# A nanobody against an SMI1/KNR4 family protein: substitutions at the interface

The target was an SMI1/KNR4 family protein from Pseudomonadota, and the binder was a nanobody, a single antibody domain that reaches its target mainly through three loops, CDR1, CDR2 and CDR3. Residues are numbered sequentially along each chain as shown, not by an antibody scheme.

Target sequence: MTCYLFDQKSLPEGFQFPQSFLDVVGRDVLPDLQPWRFLCQSPKDADGWMLAVQRLYPTRKLVPFALWVGSDDVACFDGGGASDDPVVHYVHAYASAGWEDRGNVPNFGEWLKAATEQSASFKAQVDDQ

Starting binder sequence: QVQLVESGGGLVQAGGSLRLSCGASGTISYIHESGWYRQASGKQRELVASIFFTGHPNYADSVKGRFTISRDNAKNTVYLQMNSLKPEDTAVYYCKARMMSRDEGYDYWGQGTQVTVSS

The predicted pose of the binder on its target:
């Protein structure tokens, strides 16, 4: 499976995807993190969400990489620092600027741990429906 | 069918405290967001506090430092601890939950509980 990563021109200046993210999305089989879906699986979705966060929150340098399907909640790398392992923000898109924050985790590794736990809980509750 | 039931409202003197609870019952799916809204007589309903699936809380500026939202996922219950209450906090308080299915979300509201803060 080929994962779509943004052109360098679309990314904040100096931003690099953390290696931990590249290791995961470079796999032949992506982890099943339902309801999270990696945006890199769909160039249309990836580009659409990049345009949306750039338009909605232009003073932030957000790089979206995952969507909670059925919602407007996206996980975004913080593209404003020089870190090679940036903070991950949970962003509720289309909220007024300053009201989009849904928390953060220190890096992609911690996001993946949280997403794995959230996915297990979600599947246990939703699939029992 | 999902029902949200608020409890813990009542009459309290200014400076006092109340703890609101909101229990969810019925066919409960994944709770993506829980929150408390309030509506004073003659005013629009406003957000007081939210807690998201991440555990991150948000608060209206008027209640920061005085109110605390928390949740107990095992009980499908969300709490609002209200300290240092002021007459301006007098309102009907509503619980809201957004629950997620496979690819959709649904909002549920409680019936509301009255909080009255006397001078």

In the starting model, CDR1 and CDR2 made most of the contacts. Binder Tyr30 lay against target Trp68, Ser121 and Phe122, while His32 packed on Trp68 and hydrogen-bonded to Asp73. In CDR2, Phe53 was surrounded by target Trp36, Trp68, Tyr90 and Gln118. Nearby, Phe52 packed on Arg102, Thr54 packed on Tyr90 and hydrogen-bonded to the backbone of Arg102, and His56 rested on Asp101, Arg102 and Gly103. Ile28 supplied a backbone hydrogen bond to Gln129, and Met100 of CDR3 sat on Gly70. The structures and the binding outcomes described here are all model predictions, and experiments might show something different.

1. The first mutant carried S29G+S50N+F52V. For this variant, the predicted binding affinity improved, and all three substitutions were carried forward. Ser29 in CDR1 had only grazed target Gln125 and Gln129, and Gly29 kept just the Gln125 contact. In CDR2, Ser50 had no steady partner, whereas Asn50 packed on Trp99; Val52 still packed on Arg102, as Phe52 had. Elsewhere, binder Glu33 gained a salt bridge with target Arg102, and Phe53 now also touched Asp73. The new pairing of opposite charges may have contributed, but the three substitutions cannot be separated.

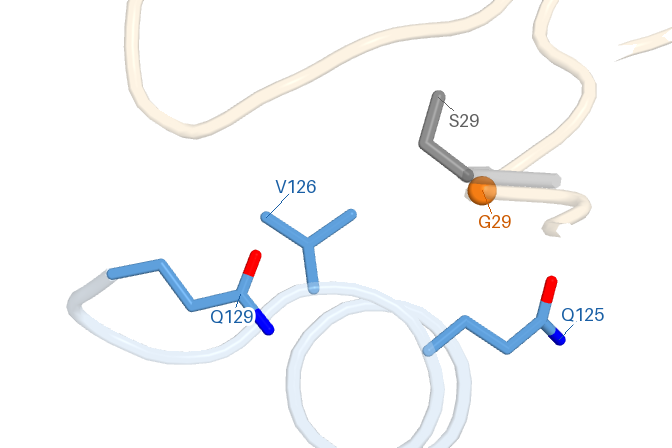
S29G in CDR1, with the old side chain in gray, the new one in orange, and target residues Gln125, Val126 and Gln129 in blue. These views use one predicted model apiece and draw its polar contacts as dashes; some don't hold up in repeat predictions, and the text doesn't count them.

2. The next mutant combined Y30T+H56L. By the prediction, the pair appeared to compromise binding severely, and the running best was retained. Tyr30 had packed its ring on target Trp68, Ser121 and Phe122; His56 had hydrogen-bonded to the backbone of Asp101 and packed on Asp101, Arg102 and Gly103. The model could not place the mutant reliably, so its new contacts cannot be read. Threonine has no aromatic ring and leucine cannot hydrogen-bond through its side chain, so either loss may have mattered.

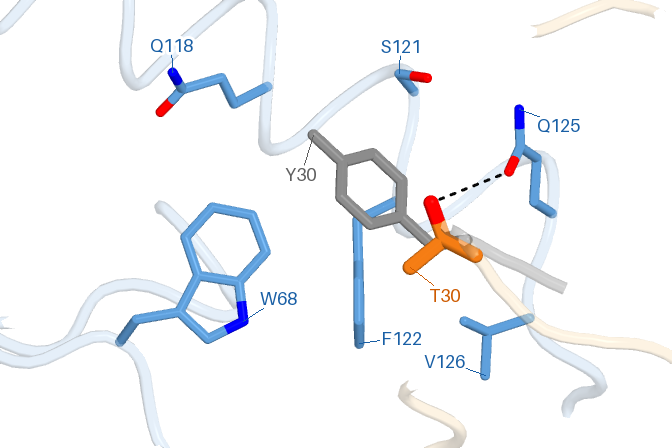
Y30T in CDR1, shown with target residues Trp68, Gln118, Ser121, Phe122, Gln125 and Val126.

3. F53Y+M100L followed. In silico, the variant's affinity was on par with the running best, and neither substitution was kept. Tyr53 preserved the packing of Phe53 on target Trp36, Trp68, Asp73, Tyr90 and Gln118, and added a hydrogen bond to Asp73. In CDR3, Met100 had packed on Gly70, while Leu100 turned to Trp68 and Phe122. Tyr30 also gained a contact with Gln125. The additional contacts brought no predicted gain, perhaps because the original phenylalanine already suited its largely aromatic surroundings.

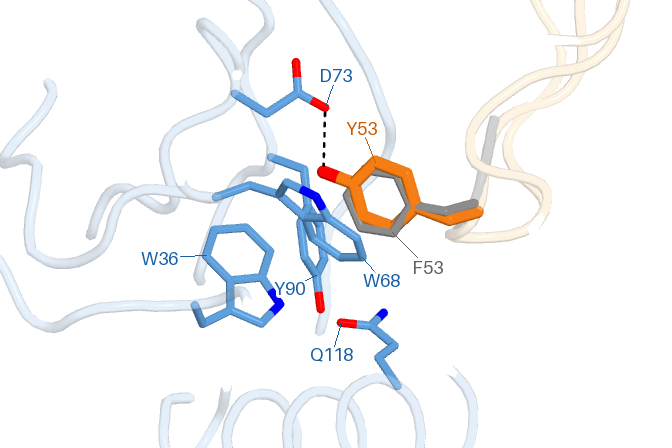
F53Y in CDR2, shown with target residues Trp36, Trp68, Asp73, Tyr90 and Gln118.

4. Y59L+R102K was then tested on the running best. With these substitutions, the predicted hold of the binder on the target was unchanged, and both were set aside. Tyr59, at the end of CDR2, only grazed target Trp99, and Leu59 did the same. Binder Arg102 in CDR3 had lightly touched Gln34, Phe122, Val126 and Asp127; Lys102 instead packed on Gln129 and hydrogen-bonded to its backbone. Lysine keeps the positive charge of arginine, which may be why the exchange was tolerated.

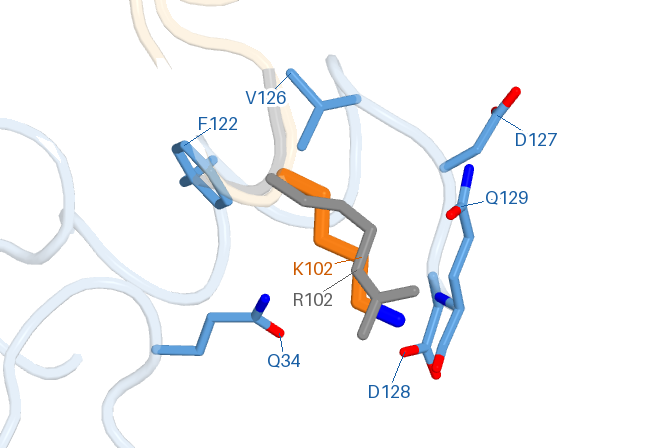
R102K in CDR3, shown with target residues Gln34, Phe122, Val126, Asp127, Asp128 and Gln129.

5. The next mutant carried Y30R+N50G+T54N. Its predicted effect was strongly unfavorable for binding, and the running best stood. Three contacts were put at risk: Tyr30 on target Trp68, Ser121 and Phe122; Asn50 on Trp99; and Thr54 on Tyr90, with its hydrogen bond to the backbone of Arg102. No trustworthy placement emerged for the mutant. Arginine at position 30 puts a charge where an aromatic ring had been, and glycine at position 50 has no side chain to offer Trp99, but this mutant alone cannot apportion the damage.

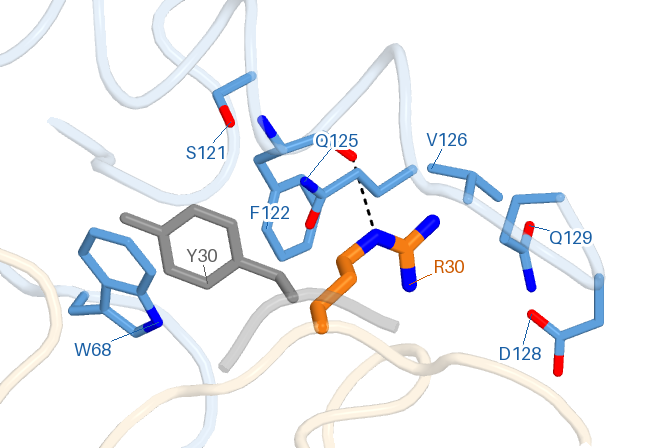
Y30R in CDR1, shown with target residues Trp68, Ser121, Phe122, Gln125, Val126, Asp128 and Gln129.

6. E33F was a single substitution in CDR1. On the model's assessment, it seemed to hurt binding badly, and Glu33 was retained. This glutamate had formed a salt bridge with target Arg102. Phenylalanine carries no charge and cannot replace that bond, which probably accounts for much of the predicted loss. The mutant's own pose was too uncertain to show what Phe33 might have touched.

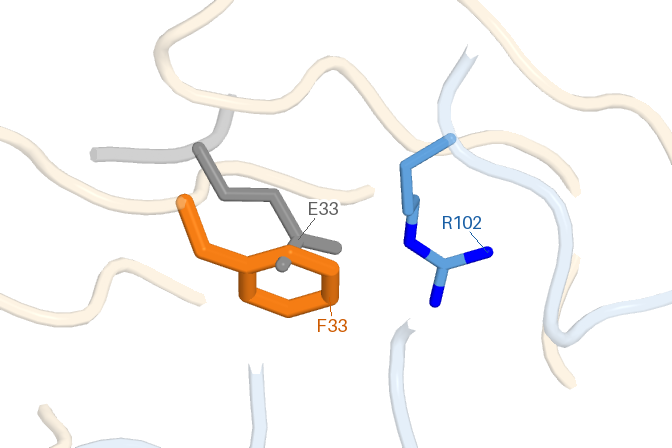
E33F in CDR1, shown with target residue Arg102.

7. D103Y altered CDR3 alone. For this variant, the predicted binding affinity held steady, and the running best was left as it was. Asp103 had made only slight contact with target Val69 and Gly70, and Tyr103 found no steady partner. With so little contact before or after, a neutral prediction is unsurprising; the larger aromatic side chain had no evident surface to use.

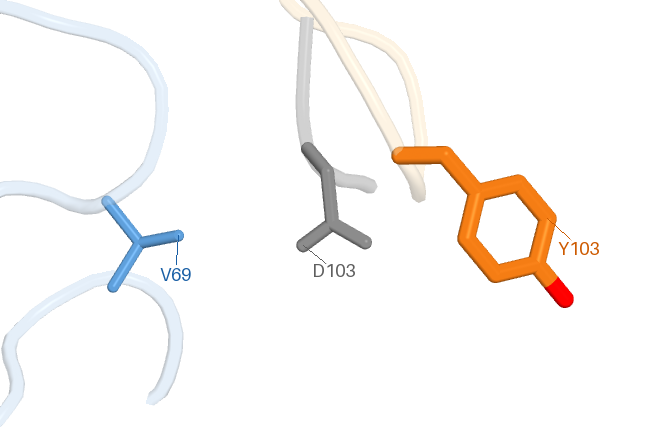
D103Y in CDR3, shown with target residue Val69.

8. T54N was tested by itself in CDR2. The substitution appeared to boost binding in the prediction, and Asn54 joined the running best. Thr54 had packed on target Tyr90 and hydrogen-bonded to the backbone of Arg102. Asn54 kept the hydrogen bond but gave up the packing, and His56 no longer packed on Asp101. The polar side chain evidently still suited the Arg102 backbone, but the listed contacts do not explain why the prediction improved.

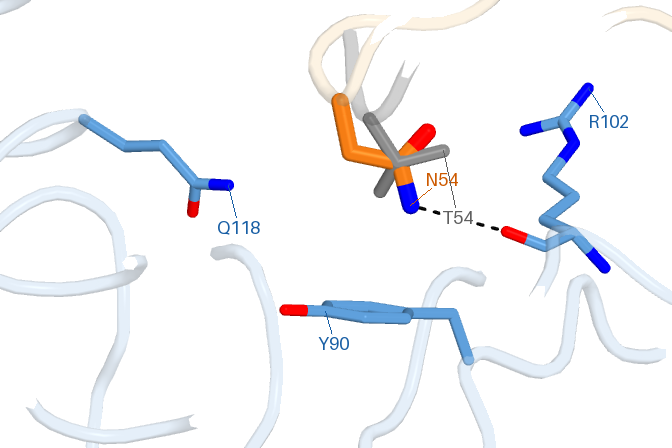
T54N in CDR2, shown with target residues Tyr90, Arg102 and Gln118.

9. I28N+V52W+G105S came next. In silico, the variant's affinity declined relative to the running best, and none of the three was kept. Ile28 had brushed target Gln129 and Asn28 brushed Gln125, while position 105 in CDR3 touched nothing steadily in either form. Trp52 still packed on Arg102. However, Glu33 lost its salt bridge with Arg102, Asn50 its packing on Trp99, and Asn58 its hydrogen bond to the backbone of Asp101. Met100 gained packing on Trp68, and binder Arg102 a hydrogen bond to Gln34. The bulk of tryptophan may have disturbed the neighboring contacts, though the substitutions were not tested separately.

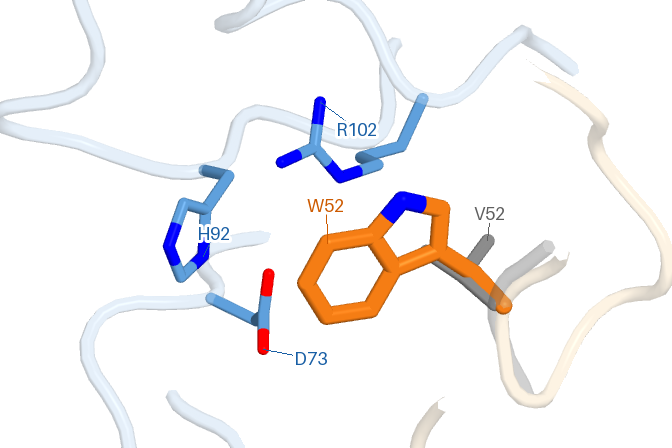
V52W in CDR2, shown with target residues Asp73, His92 and Arg102.

10. H32G+E33K changed two adjacent CDR1 residues. With this pair, the predicted hold of the binder on the target loosened greatly, and the running best remained. His32 had packed on target Trp68 and hydrogen-bonded to Trp68 and Asp73; Glu33 had paired with Arg102. The mutant could not be placed with confidence. Glycine removes the histidine ring, and lysine would bring a positive charge toward an arginine, so both changes could plausibly have contributed.

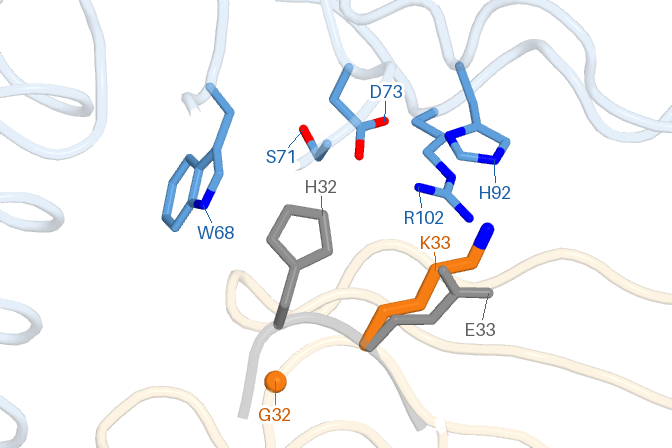
H32G and E33K in CDR1, laid onto the earlier design's pose, with target residues Trp68, Ser71, Asp73, His92 and Arg102.

11. I28F+N58I+Y59W was tried next. The predicted effect was unfavorable for binding, and the trio was not adopted. Phe28 gained a backbone hydrogen bond to target Gln129, where Ile28 had only grazed it, and Trp59 touched Trp99 as lightly as Tyr59 had. Asn58 had packed on Trp99 and hydrogen-bonded to the backbone of Asp101; Ile58 packed on Trp99 and Arg102 but lost the hydrogen bond. Glu33's salt bridge and Asn50's packing on Trp99 also disappeared. Isoleucine's nonpolar side chain cannot replace asparagine's hydrogen bond, a likely part of the decline.

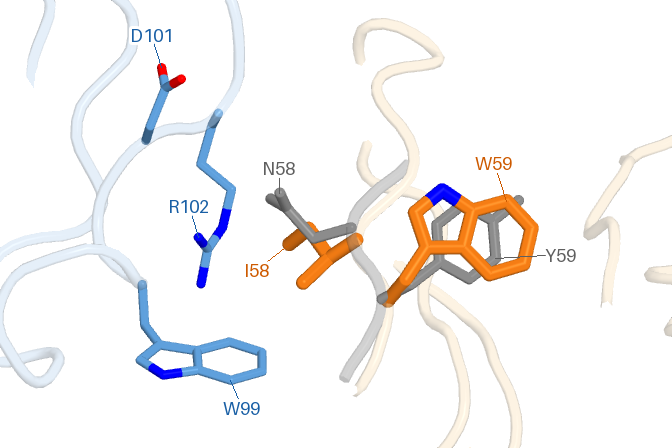
N58I and Y59W in CDR2, shown with target residues Trp99, Asp101 and Arg102.

12. I28M+Y30F stayed within CDR1. On the model's assessment, the pair seemed binding-neutral, and the running best was unchanged. Met28 made a backbone hydrogen bond to target Gln129 in place of Ile28's light touch. Phe30 packed on Trp68, Ser121 and Phe122 just as Tyr30 had. The two residues differ only by a hydroxyl group, so the aromatic ring probably matters more here than that polar group.

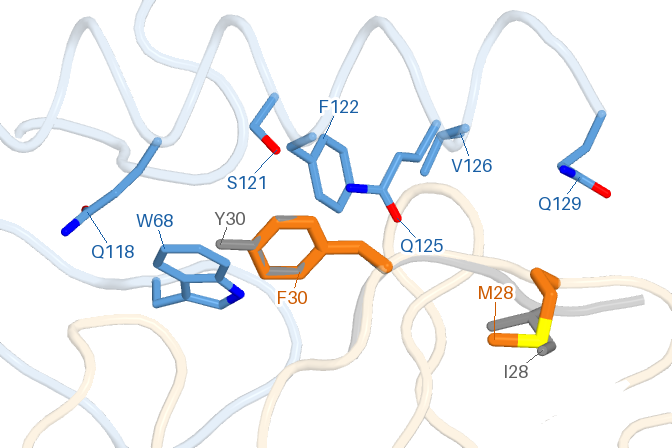
I28M and Y30F in CDR1, shown with target residues Trp68, Gln118, Ser121, Phe122, Gln125, Val126 and Gln129.

13. Y30R+Y59F returned to position 30 with a different partner. For this variant, the predicted binding affinity declined sharply, and neither substitution was kept. Tyr30 had been packed on target Trp68, Ser121 and Phe122, whereas Tyr59 had merely grazed Trp99. No dependable pose was found for the mutant. Given how little Tyr59 touched, replacing the ring at position 30 with a charged, flexible chain is the likelier cause, although the pair was not separated.

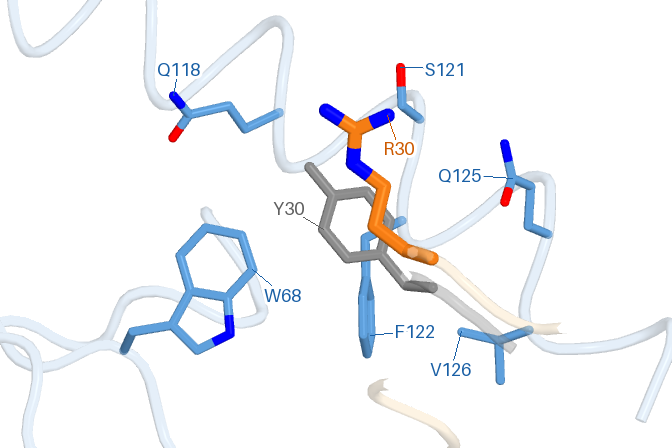
Y30R in CDR1, shown with target residues Trp68, Gln118, Ser121, Phe122, Gln125 and Val126.

14. Y30N+N50W joined a CDR1 change to one in CDR2. The combination appeared, by prediction, to compromise binding severely, and the running best was retained. It put at risk Tyr30's packing on target Trp68, Ser121 and Phe122, and Asn50's packing on Trp99. Once more the modelled placement was too uncertain to interpret. Asparagine is small and polar and offers no ring to the aromatic residues at position 30's site, while tryptophan is much bulkier than the asparagine it replaced at position 50; either could have contributed.

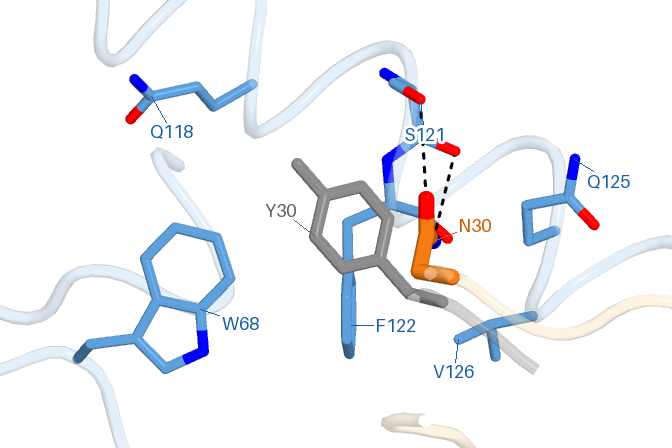
Y30N in CDR1, shown with target residues Trp68, Gln118, Ser121, Phe122, Gln125 and Val126.

15. T27D+H32Y+R102M followed. In silico, the variant's affinity declined relative to the running best, and all three were left out. Asp27 only grazed target Gln129, where Thr27 had touched nothing steadily. Tyr32 packed on Trp68 and Ser71 and kept the hydrogen bond to Asp73, but lost the one to Trp68. Binder Arg102 had by now packed on Val126 and formed a salt bridge with Asp127; Met102 merely brushed Phe122 and Val126. Methionine is uncharged and cannot form that salt bridge, which may explain part of the decline.

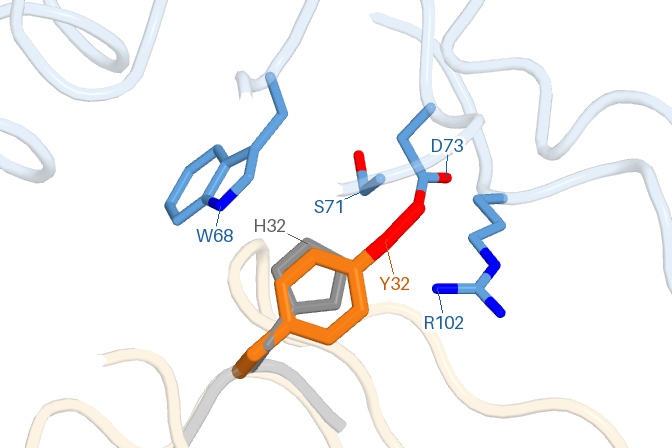
H32Y in CDR1, shown with target residues Trp68, Ser71, Asp73 and Arg102.

16. V52A+S101T was the last mutant. With it, the predicted hold of the binder on the target tightened, and both substitutions were carried forward. Ala52 still packed on target Arg102 despite being smaller than Val52, and Thr101 in CDR3 lightly touched Phe122 and Val126, as Ser101 had. Glu33 now lay near Asp73, a like charge that would not be expected to help. The contacts therefore leave the improvement unexplained, and the two substitutions cannot be credited separately.

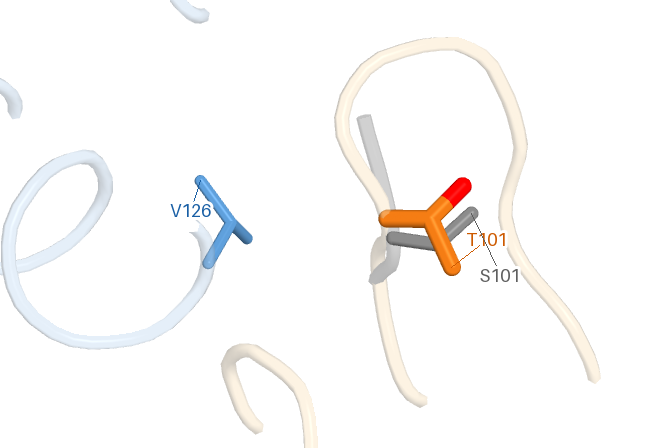
S101T in CDR3, shown with target residue Val126.

This last mutant was the overall best, and was predicted to bind far better than the starting design. Relative to that start, it carried S29G+S50N+F52A+T54N+S101T.

Final binder sequence: QVQLVESGGGLVQAGGSLRLSCGASGTIGYIHESGWYRQASGKQRELVANIAFNGHPNYADSVKGRFTISRDNAKNTVYLQMNSLKPEDTAVYYCKARMMTRDEGYDYWGQGTQVTVSS

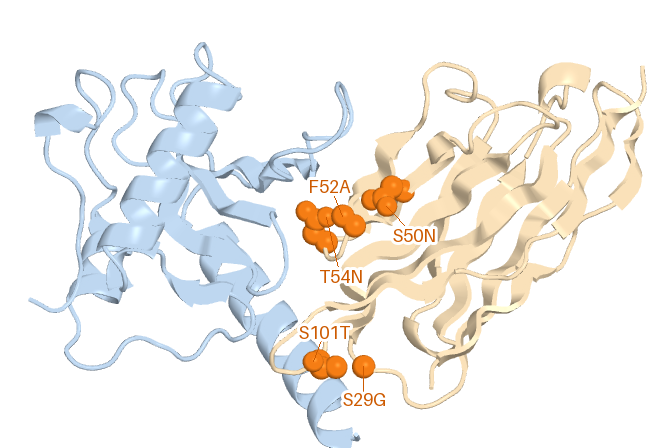
The whole final complex, with the target in pale blue, the binder in pale orange, and the side chains that differ from the start as orange spheres.

Taken together, the predictions favor a binder that presents an aromatic ring at position 30 to target Trp68, Ser121 and Phe122. Phenylalanine served as well as tyrosine there, while every mutant with threonine, arginine or asparagine fared far worse, though always alongside other substitutions. Position 53 likewise favors an aromatic side chain among Trp36, Trp68, Tyr90 and Gln118, with or without a hydroxyl group.

Charge matters most clearly at position 33, where glutamate can pair with target Arg102. Phenylalanine alone was predicted to be severely damaging, and lysine, tested with H32G, did no better. Histidine at position 32 is worth keeping for its contacts with Trp68 and Asp73, although its replacements were never isolated. At position 102, a positive charge appears useful near Asp127 and the end of the chain: lysine was tolerated, whereas methionine appeared in a weaker mutant.

Along CDR2, small or polar side chains look best. Asparagine at position 54, which hydrogen-bonds to the Arg102 backbone, has the firmest support because it was tested alone. Asparagines at positions 50 and 58 suit Trp99 and, for Asn58, the Asp101 backbone, but the evidence comes from combined changes. At position 52, valine and then alanine accompanied predicted gains and tryptophan a loss, so bulk there is best avoided. Positions 59 and 103 touch the target only weakly and offer little obvious leverage. The safest course is to preserve the aromatic contacts and the Glu33 pairing, and to treat additional contacts as no guarantee of stronger predicted binding.